Side-chain swaps in a minibinder for a Boudabousia sensory transduction regulator

The target is a sensory transduction regulator from Boudabousia, possibly just one domain of it.

Target sequence: MTDQNNSLNTDSLVTPVTIERVAALFEAAGLNYQLDGGRISTGFGDVPMSIALDGGNTFLVFRAFWEANLDEHGKAVANAQIAERHAATFFPTFFTTEDETGTQVLADVNIFLGMPAEDGTPAGMTDQQLETLMGLFQMLENEVMTLSEAVNSNLG

Starting binder sequence: GYEEVIERLKALARRMAEKDPKFSAELMFKILEEVREFIEEKGGSLTREDLKEKFFQLFLKYGGRMTPSEIFFLFYMKRQFIRALEAQ

This is the structural model for those sequences.
């Protein structure tokens, strides 16, 4: 690897995928977001989202939140619909969590970056590869809305 | 009114904190005070869109350090205040 190659084509440069680089994509796109505690809080459409590195910097994780507030019947419907979606789609991973207000739904997209360096530095992507990830927000929002519509139409 | 909603949400936050050591009732109390102040500032001109935007800003402000349970509780708060607004 030489300085000559780096000066000729920086678009092909592979640099570590840090949460700060991801936040820069939001800034450049003019999207509302906040980076704090190593996590980006944001929203796309009506779906709140967070983004963080996880698995010891092995994965970039996009997480969407659906405030479903389901009772036991609604939970059973949602589990059936989640199973159908998991069998039929490439992503996301839907799962449920419980609180005092009901059953809620989370949706994760886990992007494998590659094995981190021995010092924990995450594996890299080019700027173009990382920018291509902008499509995941819209796709994740669409999948959450599709699930919520399927669940709601089967509750009635 | 809104004070009854706030007291009910505080009681619920305490119960959730009793069951989950990662759930901060005190963070929820802090957020509820910010919401009370916001509602007082808006007074009779408070709208659904004002509440939706305020809670989105609270999610941006605090969400990076919240557990999923705390994030969902924040959204539950939003729904309770909107319900209270629309019941008037």
């Amino acid at each position: 690897m030489t300085d000559q190659n780096n000066s000729l084509n920086t678009d092909s440069l592979v640099t570590p995928v840090t949460i700060e680089r991801v936040a820069a994509l939001f800034e450049a796109a003019g999207l509302n977001y906040q980076l704090d505690g190593g996590r980006i809080s944001t929203g796309f459409g009506d779906v709140p989202m967070s983004i963080a590195l996880d698995g010891g910097n092995t994965f970039l994780v996009f997480r969407a939140f659906w405030e479903a507030n389901l009772d036991e019947h609604g939970k059973a419907v949602a589990n059936a619909q989640i199973a159908e979606r998991h069998a039929a789609t490439f992503f996301p991973t839907f799962f449920t969590t419980e609180d005092e207000t009901g059953t809620q739904v989370l949706a994760d997209v886990n992007i494998f970056l590659g094995m981190p360096a021995e010092d924990g530095t995450p594996a890299g992507m080019t700027d173009q590869q990382l920018e291509t990830l902008m499509g995941l927000f819209q796709m994740l929002e669409n999948e959450v809305m599709t699930l919520s519509e399927a669940v709601n139409s089967n509750l009635g | 009114g809104y004070e009854e909603v706030i007291e009910r949400l505080k009681a619920l936050a305490r119960r959730m904190a009793e069951k989950d050591p990662k759930f901060s009732a005190e963070l929820m109390f802090k957020i509820l005070e910010e919401v009370r102040e916001f509602i007082e500032e808006k007074g009779g001109s408070l709208t659904r869109e004002d509440l939706k935007e305020k809670f989105f800003q609270l999610f941006l402000k605090y969400g990076g350090r919240m557990t999923p349970s705390e994030i969902f509780f924040l959204f539950y708060m939003k729904r309770q205040f909107i319900r209270a607004l629309e019941a008037q």

All structures and binding effects described here are computed predictions, not measurements.

1. What does P68L do in binder helix 4, where the proline only grazes target R63 and F65? Result: The swap is expected to enhance affinity greatly, and this design becomes the running best. Leucine settles against target F65 and L106, probably covering a hydrophobic patch that proline hardly reaches. Other contacts shift too: binder R15 gains a salt bridge to target E100, and binder R79 a hydrogen bond to the target's E67 backbone, while binder F72 leaves target E67 and T97.

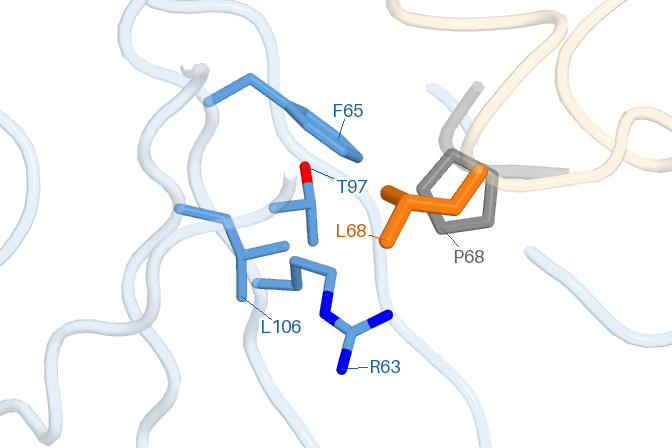
P68L beside target R63, F65, T97 and L106, with the old side chain gray, the new one orange and target residues blue. Throughout, dashed lines are the polar contacts of just the one model drawn; the discussion ignores those that don't recur across predictions.

2. Binder S69, in helix 4, has no steady contact with the target. What happens with S69A? Result: It is expected to reduce affinity sharply, and the complex can no longer be modelled with confidence. Target contacts do not explain this; the hydroxyl may help organize the binder itself.

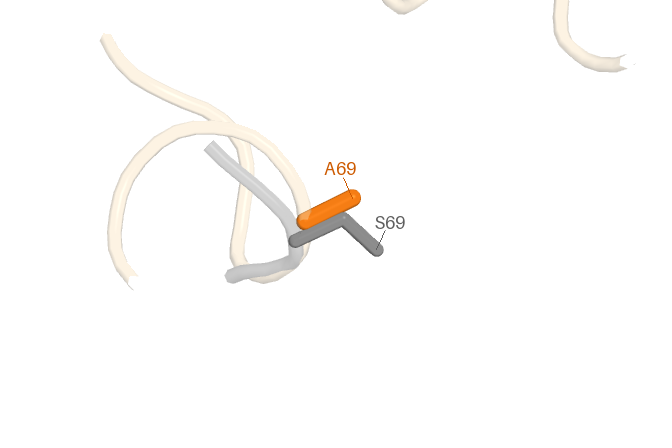
S69A, with no target residue close enough to draw.

3. In binder helix 3, G63 hydrogen-bonds through its backbone to target R39. How does G63S fare? Result: This design is expected to enhance affinity and becomes the running best, carrying P68L+G63S. Serine keeps the R39 bond and adds one to target S41, while binder G64 loses its backbone bond to S41. A small hydroxyl side chain seems well matched to this polar spot on a target strand.

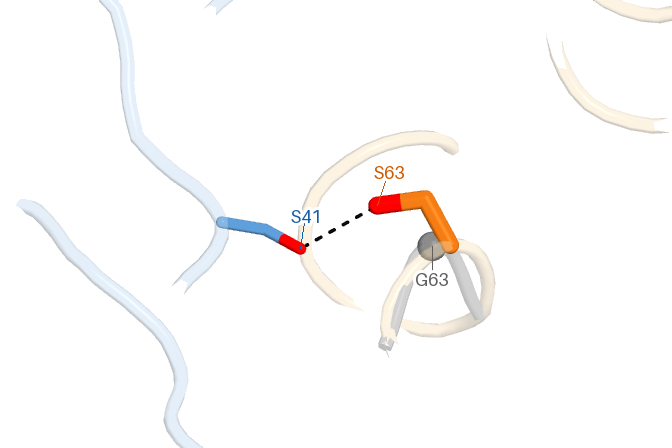
G63S beside target S41.

4. What about G64D, at a binder loop glycine whose backbone bonds to target R39? Result: Expect the swap to reduce affinity greatly; no reliable binding arrangement emerges. The loop may need glycine's backbone freedom or small size, and a carboxylate could also be repelled by target D36.

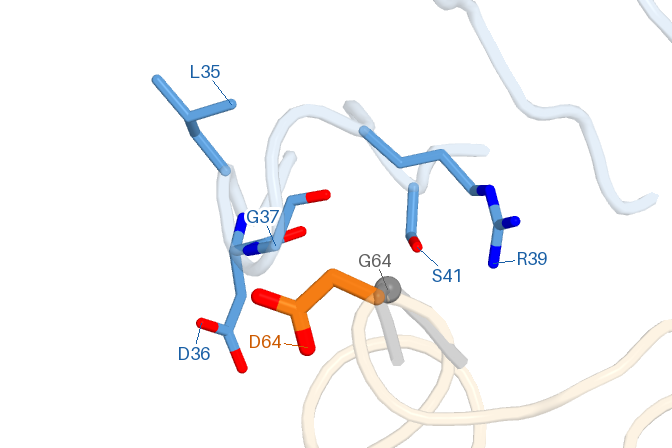
G64D laid onto the earlier design's pose, near target L35, D36, G37, R39 and S41.

5. Binder L60, in helix 3, rests against target Y33, S41 and T42. What comes of L60V? Result: Valine is expected to reduce affinity, so leucine stays. The new side chain touches target Y33, Q34 and S41 but misses T42, and binder G64 regains its bond to S41. Although still nonpolar, the shorter side chain probably fills the site less well.

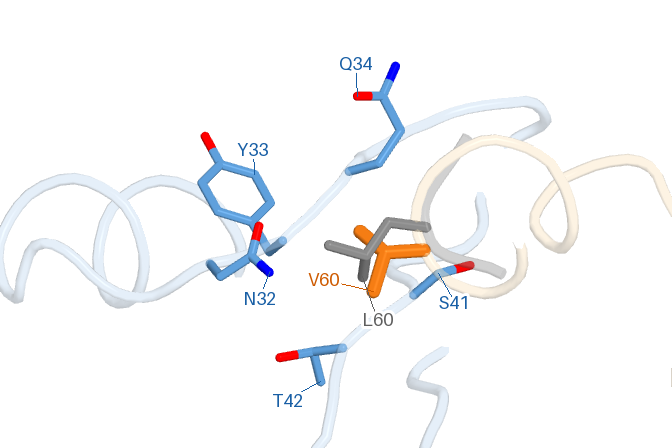
L60V among target N32, Y33, Q34, S41 and T42.

6. How does L60Q change that same contact with target Y33, S41 and T42? Result: It is expected to reduce affinity substantially, leaving the binder's placement uncertain. Glutamine has enough length, but its amide may be costly to bury where leucine offers a nonpolar surface.

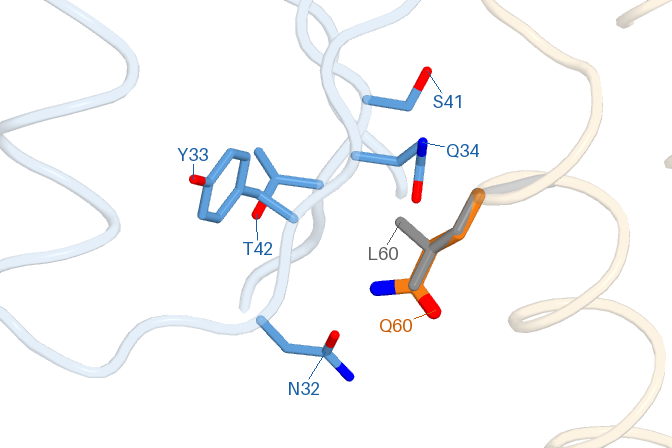
L60Q laid onto the earlier design's pose, near target N32, Y33, Q34, S41 and T42.

7. The ring of binder F59, in helix 3, lies against target S41, P48, M49 and F65. What does F59A do? Result: This design is expected to reduce affinity steeply and yields no trustworthy model of the complex. A methyl group likely leaves a gap where the ring bridges several target residues.

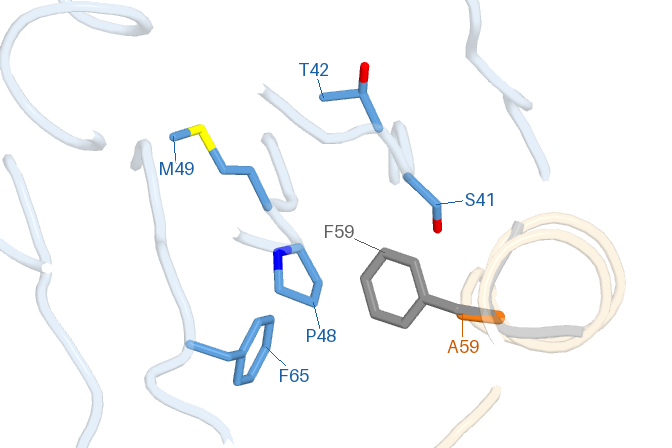
F59A laid onto the earlier design's pose, near target S41, T42, P48, M49 and F65.

8. Binder S63 bonds to target S41 and, through its backbone, to target R39. What follows from S63D? Result: Aspartate is expected to reduce affinity heavily, and the predicted docking becomes unreliable. Despite the nearby arginine, this spot may be too confined for a larger, charged group that must shed its water.

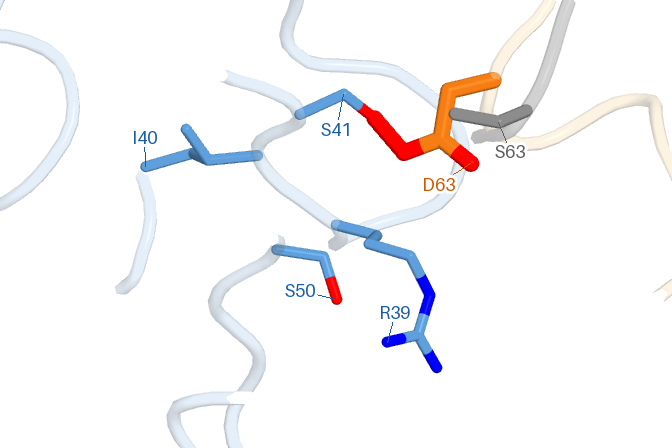
S63D near target R39, I40, S41 and S50.

9. What is the effect of F59N on the binder ring that meets target S41, P48, M49 and F65? Result: Like alanine, asparagine is expected to reduce affinity greatly, with no dependable bound structure. Both failures suggest that this largely hydrophobic site needs a broad ring.

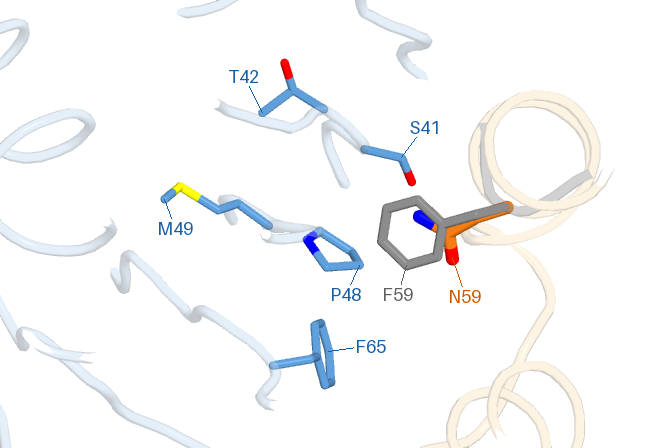
F59N laid onto the earlier design's pose, near target S41, T42, P48, M49 and F65.

10. How does L60N fare in place of the binder leucine touching target Y33, S41 and T42? Result: The swap is expected to reduce affinity severely, and the binder cannot be placed with confidence. Asparagine resembles leucine in branching, so its polarity is the likelier problem, as with glutamine.

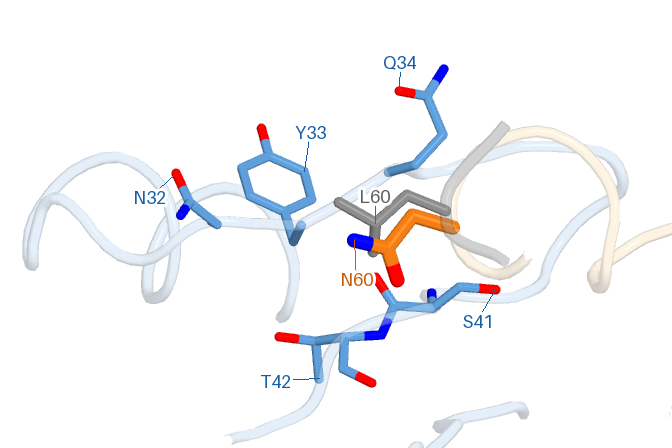
L60N near target N32, Y33, Q34, S41 and T42.

11. F59Y adds a hydroxyl to the binder ring contacting target S41, P48, M49 and F65. What is the outcome? Result: Affinity is expected to stay about the same, and the running best keeps phenylalanine. Tyrosine still meets S41, P48 and F65 and hydrogen-bonds to the M49 backbone. The ring appears to be what matters, with the new bond perhaps only repaying the cost of burying the hydroxyl.

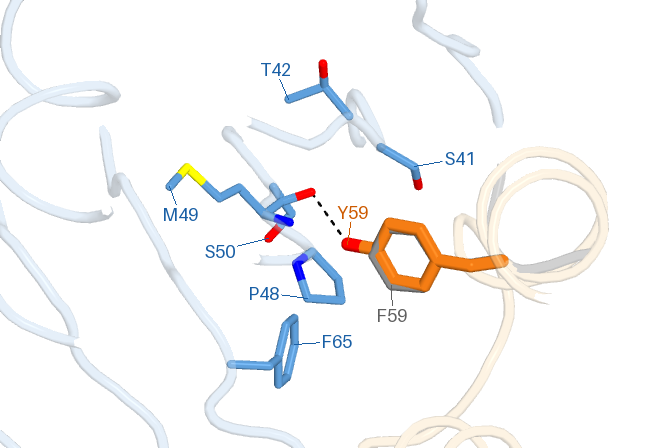
F59Y among target S41, T42, P48, M49, S50 and F65.

12. In binder helix 4, F72 sits against target F65, Q104 and L106. What does F72Y bring? Result: Little change in affinity is expected, so the swap is not kept. Tyrosine retains F65 and Q104, loses L106, and hydrogen-bonds to the backbones of target W66 and V105. The polar gains may roughly offset the lost hydrophobic contact.

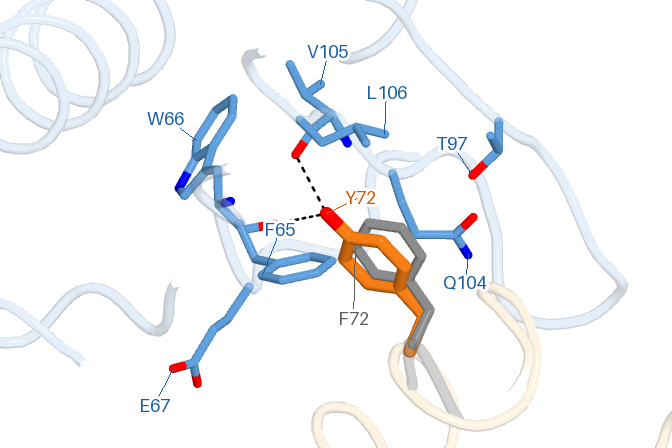
F72Y among target F65, W66, E67, T97, Q104, V105 and L106.

13. What happens with G64Y, at the binder glycine whose backbone bonds to target R39? Result: This design is expected to reduce affinity and is set aside. Tyrosine leans on target D36, but the R39 bond disappears, binder R65 loses its salt bridge to D36, and binder L60 parts from target Y33. Together with G64D, this suggests that a side chain here disturbs the loop's fit.

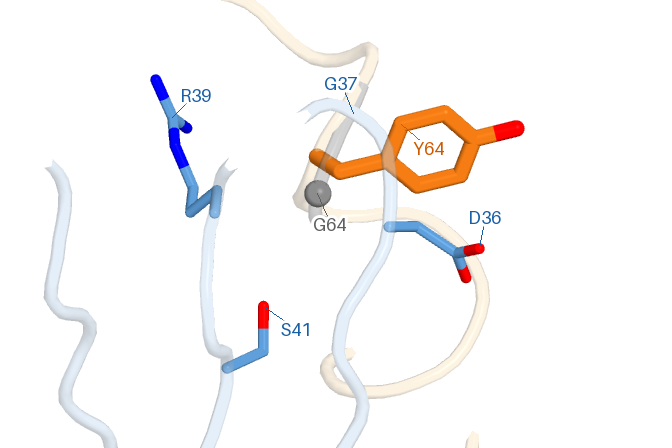
G64Y near target D36, G37, R39 and S41.

14. Binder Q57, in helix 3, only brushes target N32. How does Q57R do? Result: The swap is expected to leave affinity essentially unchanged, and glutamine stays. Arginine finds no lasting target partner, so this position probably contributes little to the interface.

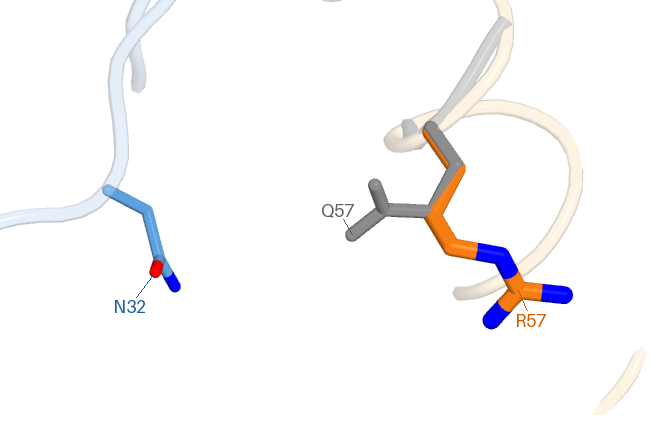
Q57R near target N32.

15. What does L60Y do where the binder's leucine meets target Y33, S41 and T42? Result: Tyrosine is expected to reduce affinity greatly. It touches target N32, Y33 and T42 and hydrogen-bonds to the target's G43 backbone, while binder F56 shifts from target T42 and G43 to D46, V47 and P48. The bulky ring seems to displace its neighbor, so size probably matters here alongside polarity.

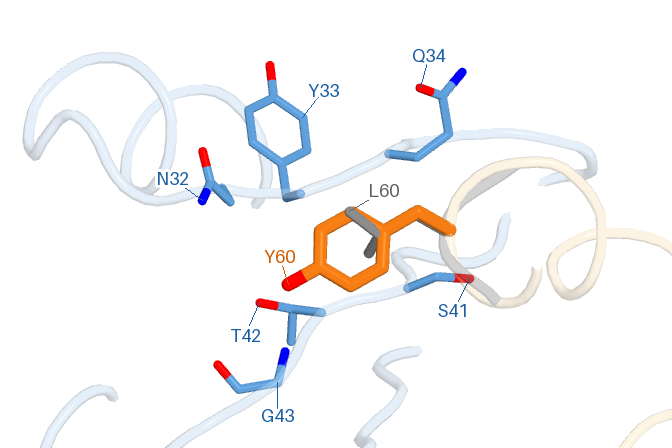
L60Y among target N32, Y33, Q34, S41, T42 and G43.

16. Binder K61, in helix 3, makes only glancing contact with target D36. What comes of K61Q? Result: No real change in affinity is expected, and the running best stands. Glutamine is just as loosely associated with D36, suggesting that lysine's charge adds little here.

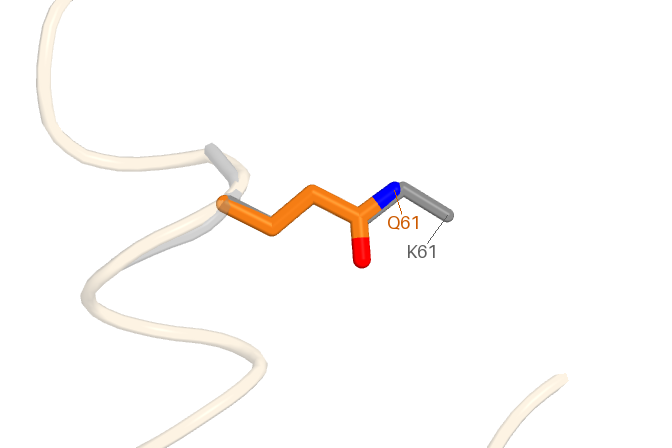
K61Q, with no target residue close enough to draw.

The best design overall is P68L+G63S, which has a confidently modelled interface and is expected to enhance affinity greatly over the starting binder.

Final binder sequence: GYEEVIERLKALARRMAEKDPKFSAELMFKILEEVREFIEEKGGSLTREDLKEKFFQLFLKYSGRMTLSEIFFLFYMKRQFIRALEAQ

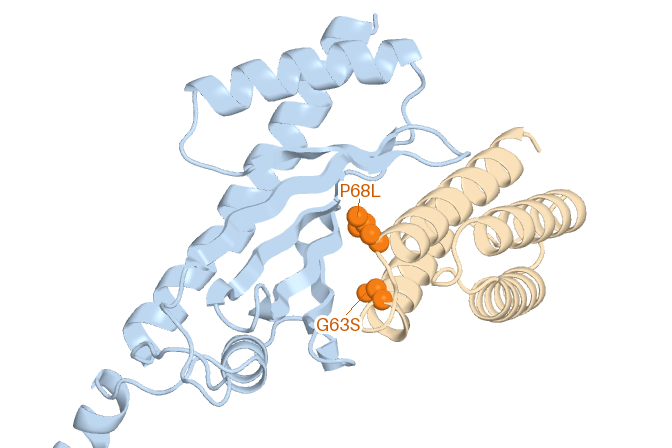
The whole final complex, with the target pale blue, the binder pale orange and the side chains that differ from the start as orange spheres.

The predictions favor hydrophobic coverage of the target surface around F65, P48 and L106. On the binder, that means leucine at 68 and aromatic rings at 59 and 72, where phenylalanine and tyrosine do about equally well. Binder I71 and F75 also cover target F65, though neither is varied here. Against target Y33, S41 and T42, binder position 60 prefers leucine to the shorter, polar and bulkier alternatives tried.

Near target R39 and S41, the predictions favor serine at binder position 63 and glycine at 64, which join binder M66 in making backbone bonds to R39. Salt bridges, also untested by swaps, link binder R15 and K19 to target E100, binder K52 to target D46, binder R65 to target D36, and binder K78 to target E67. Binder positions 57 and 61 tolerate the polar swaps tried. The changes to avoid in the binder are losing the ring at 59, putting aspartate at 63, adding a side chain at 64, and trading S69 for alanine, even though that serine has no steady target contact.